# Substitutions in a minibinder against a bacterial M48 metallopeptidase

The starting design was an 84-residue minibinder that lay against a strand and a neighbouring helix of a bacterial M48 family metallopeptidase, whose sequence here may represent a single domain.

Target: MSITVQPSRVRVAVPSAMPLSLGREFALARRDWIRSHLERMGSLHRTWVETMTGLPSLDDPAAARQKIIKRLKELSERYAMPYRRVSVRRQRTRWGSCGMHGSISLNINLARLPSELMDYVILHELLHTRVRGHGREFWQRLDMLVGDARALRKELGRYSIMLE

Starting binder: MKKKDYSKVSIKLKEGGNLSAEANFYTKDGSKGELFFDEFKISENALEDLDELREEYKEEYKDDPEIIDEIFEELKEKVIKLQQ

Computed backbone of the complex, before any changes:
Amino acid sequence: MSITVQPSRVRVAVPSAMPLSLGREFALARRDWIRSHLERMGSLHRTWVETMTGLPSLDDPAAARQKIIKRLKELSERYAMPYRRVSVRRQRTRWGSCGMHGSISLNINLARLPSELMDYVILHELLHTRVRGHGREFWQRLDMLVGDARALRKELGRYSIMLE
Amino acid sequence: MKKKDYSKVSIKLKEGGNLSAEANFYTKDGSKGELFFDEFKISENALEDLDELREEYKEEYKDDPEIIDEIFEELKEKVIKLQQ
């Protein structure tokens, strides 16, 4: 039986002849070691992300929120795409969302991105206040706003590790 | 005095009648949590809008629904006073 620890997960290798409940007991008996190792790996992971992306960590959450909201207001006014309210949060799986009545949520890590990518996400969510769904009309209008929405979506994918 | 797991809820009324709100709290596992929203319009639908936000925060903080509910009850009280 072995325990392998990686930056984002813990794996327990259980021989086929061993009951799965015994594998769980083994992991529980080693929990302090696992917890300590995960904490250490988490710190190394954050450092590695900063190194690989070249992007700084957030030093001032209030300033980051202000930057994002200022840009949201500018783009909303420029393109006549009103919204009802904004929350700035640390979502684990997405950069932003738009609720059914123009309620926008944006990821605080947008403030770390190159400005073109931050604008892409903001415009994507603002457009949902005007166009329902992700059909042909949505993508055509997004292209008119940002030029090449597909290219920006692909580039944004390179930064998804920052969401963890 | 009873210990709270979160900071006092701060609401700021901005020009044009929009709100900004912030709260900081600790999750059950000792991690720091944060609630923040801005550009919130006080309307006849304001309480429904708060309930939508509450559900978003409960999805984000799945293990700590009680703290989220407590914060949002305080937010509702403050919004109700502003509607008067």

All structures and binding changes described here are a computational model's predictions, not experimental observations.

The binder's third strand ran beside the target's R85–R89 strand, with a backbone hydrogen bond from binder D38 to target V86. Binder F36 rested against target R65, I69 and V88, while F37 covered S87 and F40 lay on R85. Acidic binder residues met the target's arginines: E22 and E34 paired with R65, and the first helix offered D49, E52, E56 and E60 to R84, R85 and R89.

Each variant was compared with the template, meaning the best design up to that point.

## 1. E60->A

E60->A, in the binder's first helix, left computed binding about the same. The glutamate had formed a salt bridge with target R89, which alanine only grazed. That bridge apparently contributed little on balance, and the template was kept.

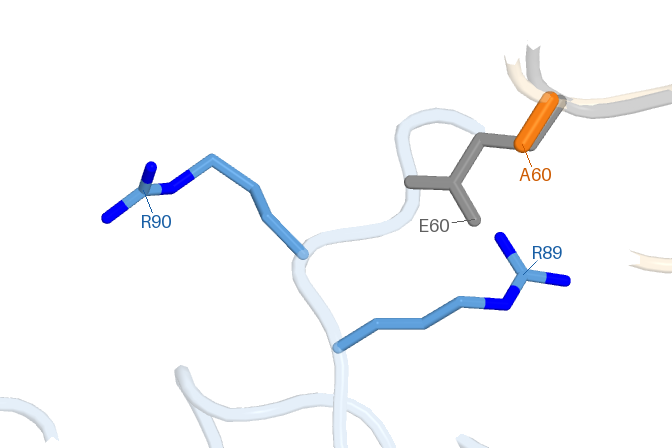
E60->A beside target R89 and R90, with the old side chain in gray, the new one in orange and target residues in blue. Each close-up shows one of several predicted models, with close polar atoms joined by dashes; a bond that most other predictions lack is treated as absent in the text.

## 2. E60->L

With E60->L, the binder ranked worse. The salt bridge to target R89 was given up, and the model could not place the variant with confidence. Since alanine had also lacked the charge, leucine's branched, greasy bulk was the likelier problem in this polar spot.

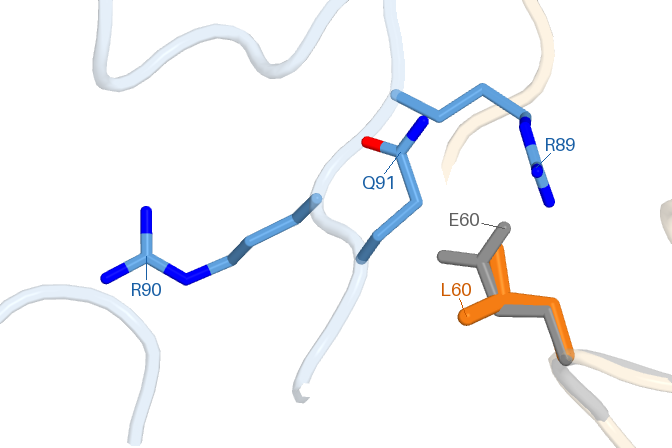
E60->L laid onto the template's pose, near target R89, R90 and Q91.

## 3. E52->Y

E52->Y was predicted to weaken binding. This helix glutamate had bridged to target R84 and R85 and hydrogen-bonded to S103. No reliable pose emerged for the variant, but a large neutral ring was plausibly a poor replacement for a carboxylate between arginines.

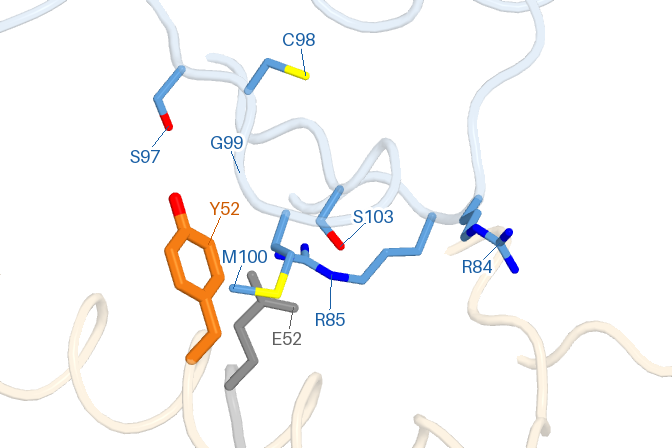
E52->Y among target residues including R84, R85 and S103.

## 4. Y57->R

Y57->R produced a large predicted loss. The tyrosine, also in the first helix, had lain against target R89, and the variant's placement was uncertain. An aromatic ring is a good partner for arginine, whereas another arginine probably brought repulsion.

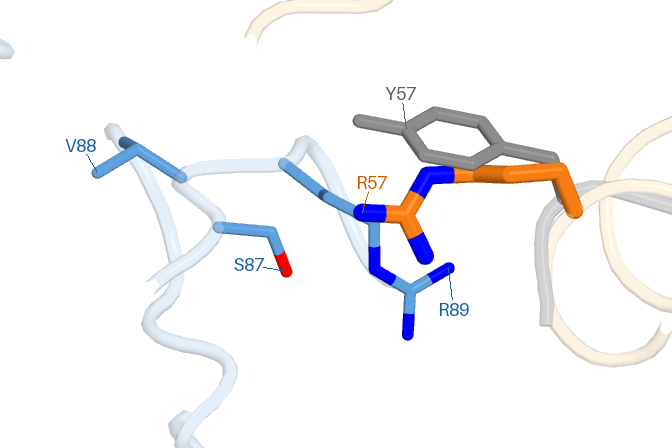
Y57->R laid onto the template's pose, beside target S87, V88 and R89.

## 5. E60->K

By the model, E60->K made the design far less likely to bind. It put a long, positive side chain where glutamate had paired with target R89, and no trustworthy pose resulted. Like charges may explain why lysine fared even worse than leucine.

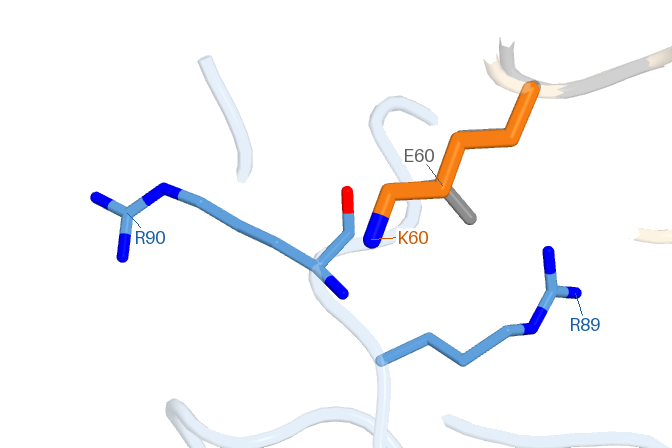
E60->K laid onto the template's pose, near target R89 and R90.

## 6. E60->D

Computed binding went up sharply with E60->D. Aspartate kept the salt bridge to target R89, and binder E56 now also lay against that arginine and paired with its charge. Being one methylene shorter than glutamate, aspartate may have let the helix settle where both acids could engage R89. This variant became the template.

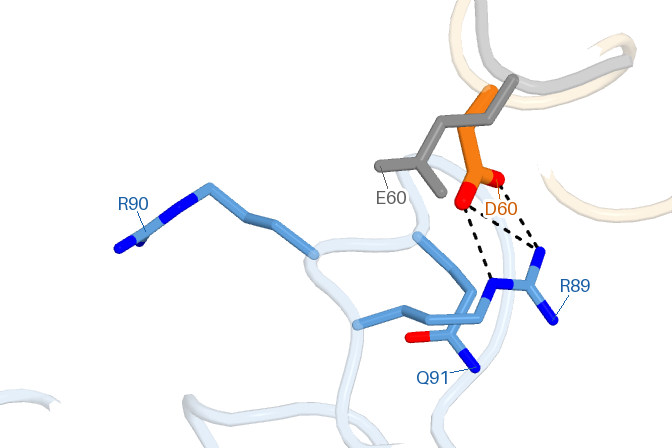
E60->D with target R89, R90 and Q91.

## 7. N45->A

N45->A, in a binder loop, made no appreciable difference to the ranking. Both asparagine and alanine only brushed target R84. Elsewhere, binder D49 took over from E52 in bonding to target R85 and S103, and binder F36 gained a backbone hydrogen bond to S87. These shifts seemed to amount to little, and N45 stayed.

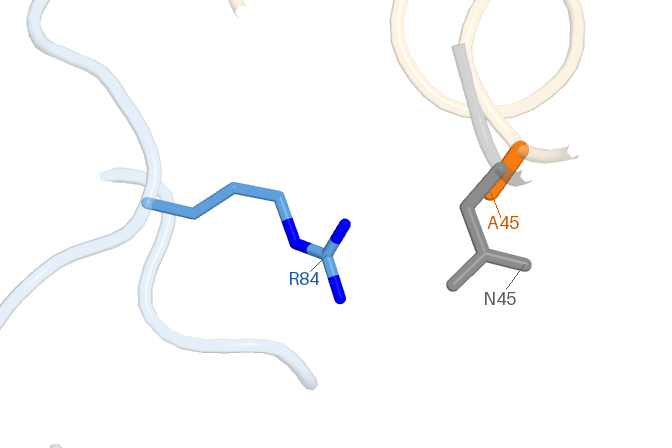
N45->A next to target R84.

## 8. E22->D

The E22->D variant ranked worse. From the binder's second strand, glutamate had reached target R65 to form a salt bridge, but aspartate held no lasting contact with the target. The shortening that suited position 60 probably left this charge out of reach.

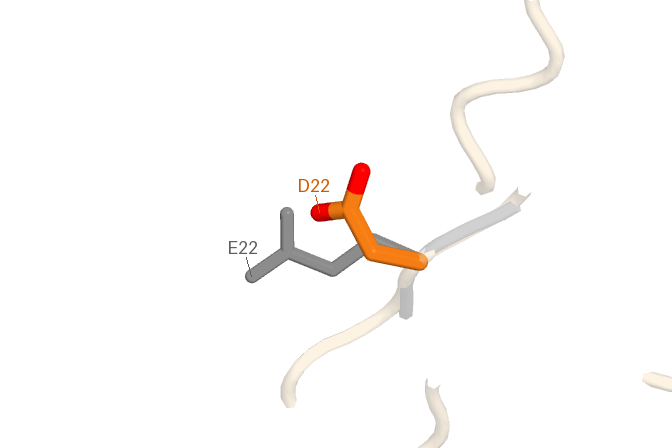
E22->D with the earlier binder laid onto the new pose, and no target residue near enough to draw.

## 9. E39->G

E39->G gave a predicted gain. In the template, this third-strand glutamate had paired with target K73 and leaned on Y83, while glycine merely skimmed R84 and R85. Binder D38 picked up the K73 bridge, E34 met target P61, and D49 moved against R85. Meanwhile, binder F40 left R85, and E52 and E56 lost their hydrogen bonds to target S103 and S105.

Removing the side chain may have let the strand reseat, though this mixed exchange does not clearly explain the gain. G39 was carried forward.

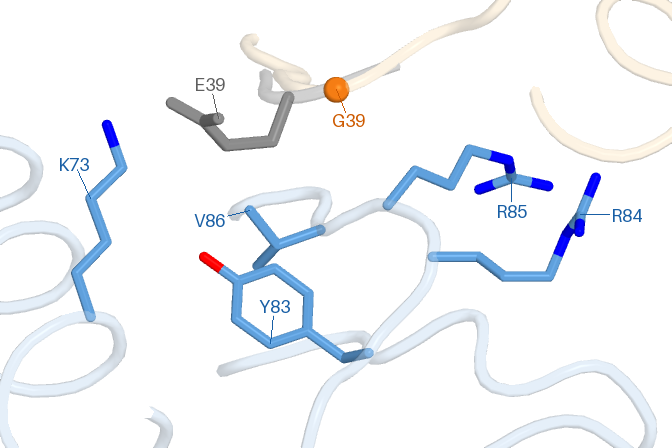
E39->G near target K73, Y83, R84, R85 and V86.

## 10. Y61->H

Y61->H, in the loop after the binder's first helix, ranked far worse. The tyrosine had made only glancing contact with target R90, and histidine had no consistent partner. Binder D49 also lost its hold on target R85, and Y57 came off S87. The cost was out of proportion to the direct contact, so Y61 may have helped position the helix.

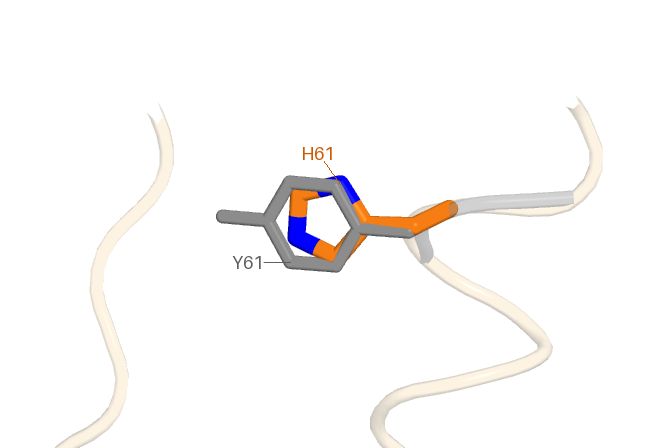
Y61->H with the earlier binder laid onto the new pose, and no target residue within drawing range.

## 11. D60->E

D60->E, restoring the original residue, sent computed binding steeply down. In this template, D60 nestled against target R89 and R90, formed a salt bridge with R89, hydrogen-bonded to the R90 backbone, and bonded to R92 through its own backbone. The glutamate variant had no dependable pose. With charge unchanged, the extra length was the likely fault.

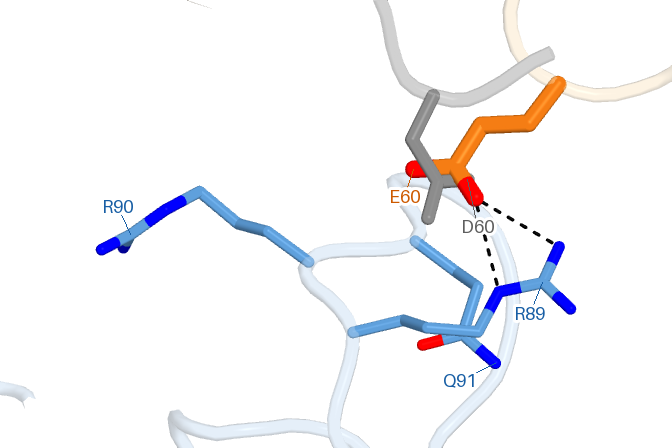
D60->E beside target R89, R90 and Q91.

## 12. E34->L

E34->L was predicted to strengthen binding greatly. By this stage, the third-strand glutamate lay against target P61, R90 and I108, with a salt bridge to R90. Leucine gave up that bridge and fitted among P61, R65, V88 and I108. This patch is largely nonpolar, so a hydrocarbon side chain probably covered it without the cost of burying a charge.

Binder K32 also gained contact with target P61, F40 returned to R85, and binder Y61 settled on R90, while D49 and E52 lost their bridges to R85. The variant became the new template.

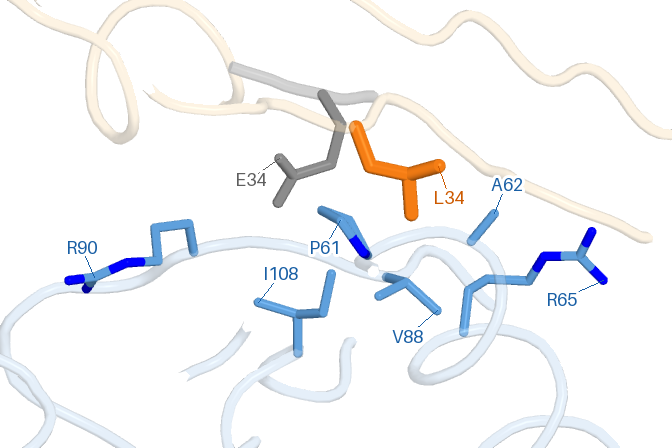
E34->L among target P61, A62, R65, V88, R90 and I108.

## 13. F37->I

The model judged F37->I far less likely to bind. The phenylalanine had covered target S87 from the binder's third strand, and the variant could not be placed reliably. Isoleucine is hydrophobic and suits strands, so the loss suggested a need for the ring's broad, flat shape.

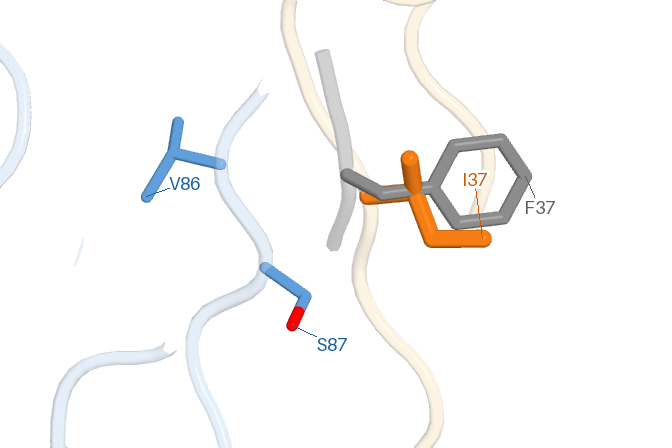
F37->I next to target V86 and S87.

## 14. D60->Q

A large predicted loss followed D60->Q. Aspartate had held target R89 by a salt bridge and the R90 backbone by a hydrogen bond, whereas the glutamine variant found no convincing pose. Glutamine is both longer and neutral, and the earlier glutamate result suggested that length alone could do much of the damage.

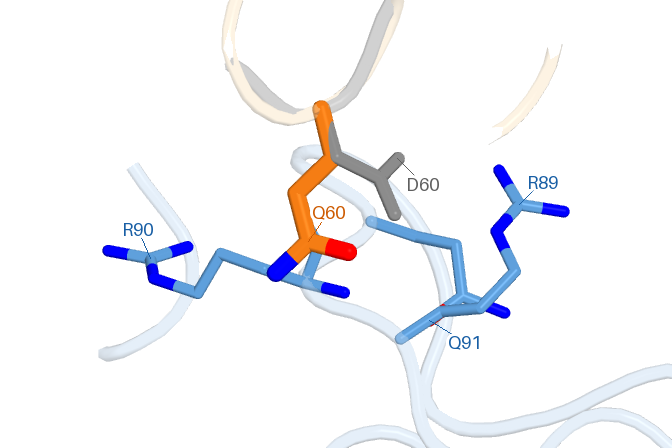
D60->Q laid onto the template's pose, near target R89, R90 and Q91.

## 15. Y61->F

Y61->F was predicted to weaken binding severely. The binder's tyrosine had been resting on target R90, and the variant's pose was unresolved. Only the hydroxyl was removed, which pointed to a role for that group, although the modelled interface showed no hydrogen bond to account for it.

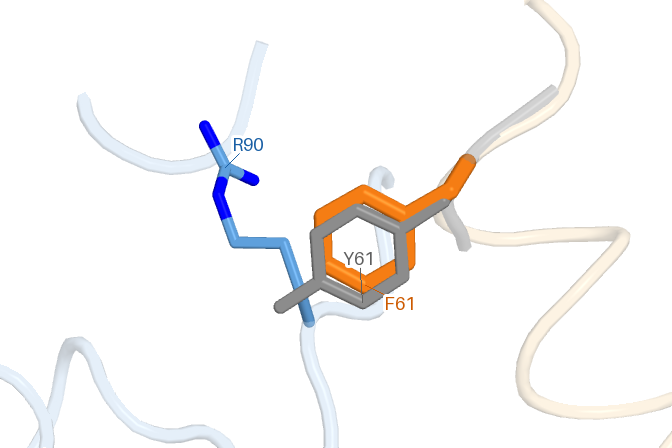
Y61->F laid onto the template's pose, beside target R90.

## 16. Y61->L

With Y61->L, computed binding dropped a long way. Leucine removed the ring that had lain on target R90, and the model was unsure where the variant sat. Taken with histidine and phenylalanine, this implied that neither aromaticity nor hydrophobicity alone could replace tyrosine.

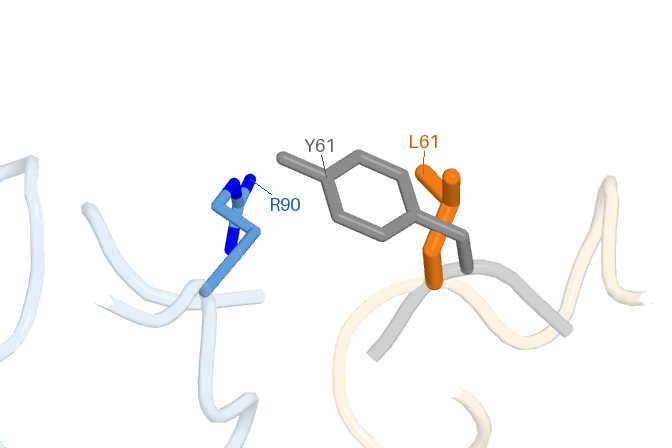
Y61->L laid onto the template's pose, next to target R90.

## 17. E56->Q

E56->Q ranked about level with the template. Glutamine still lay against target R89 from the binder's helix but lost the salt bridge. That charge appeared dispensable, perhaps because binder D60 already paired with R89. The template kept E56.

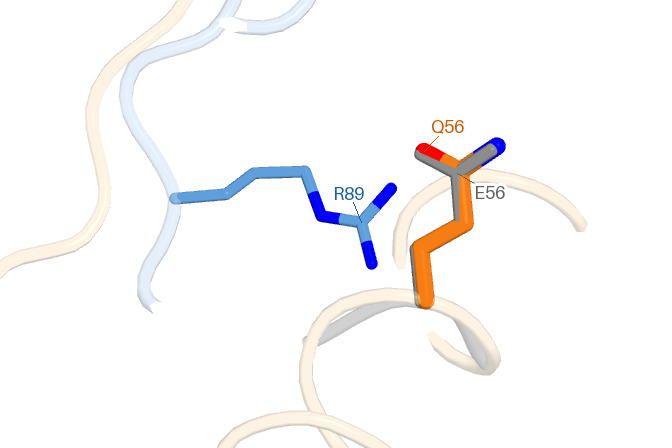
E56->Q against target R89.

## The resulting design

The best design was variant 12, which combined E60->D, E39->G and E34->L. It ranked far better than the start, and its interface was predicted with confidence.

Final binder: MKKKDYSKVSIKLKEGGNLSAEANFYTKDGSKGLLFFDGFKISENALEDLDELREEYKEDYKDDPEIIDEIFEELKEKVIKLQQ

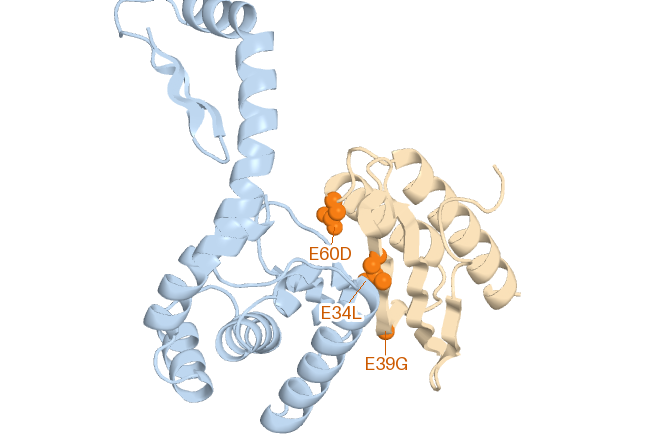
The final complex, with the target in pale blue, the binder in pale orange and side chains that differ from the start as orange spheres.

## What the predictions favor against this target

The predictions favored a binder strand paired with the target's strand, with backbone bonds from binder F36 to V88 and from D38 to V86. Nonpolar side chains covered the adjoining surface: L34 on target P61, R65, V88 and I108, F36 on R65, I69 and V88, F37 on S87, and F40 on R85. Leucine was much preferred to glutamate at 34, and phenylalanine to isoleucine at 37, while F36 and F40 went untested. Glycine outranked glutamate at 39 for reasons that remained unclear.

Around target R89 and R90, the model favored a short acid at binder position 60 and tyrosines at 57 and 61, while 56 accepted either glutamate or glutamine. Target R65 called for the longer reach of glutamate at binder position 22.

The choices to avoid were positive charge facing R89, side chains longer or bulkier than aspartate at 60, and histidine, phenylalanine or leucine at 61. Tyrosine at 52 was also disfavored in the starting design. Salt bridges varied widely in predicted value, and an acid did best where both its length and its surroundings suited it.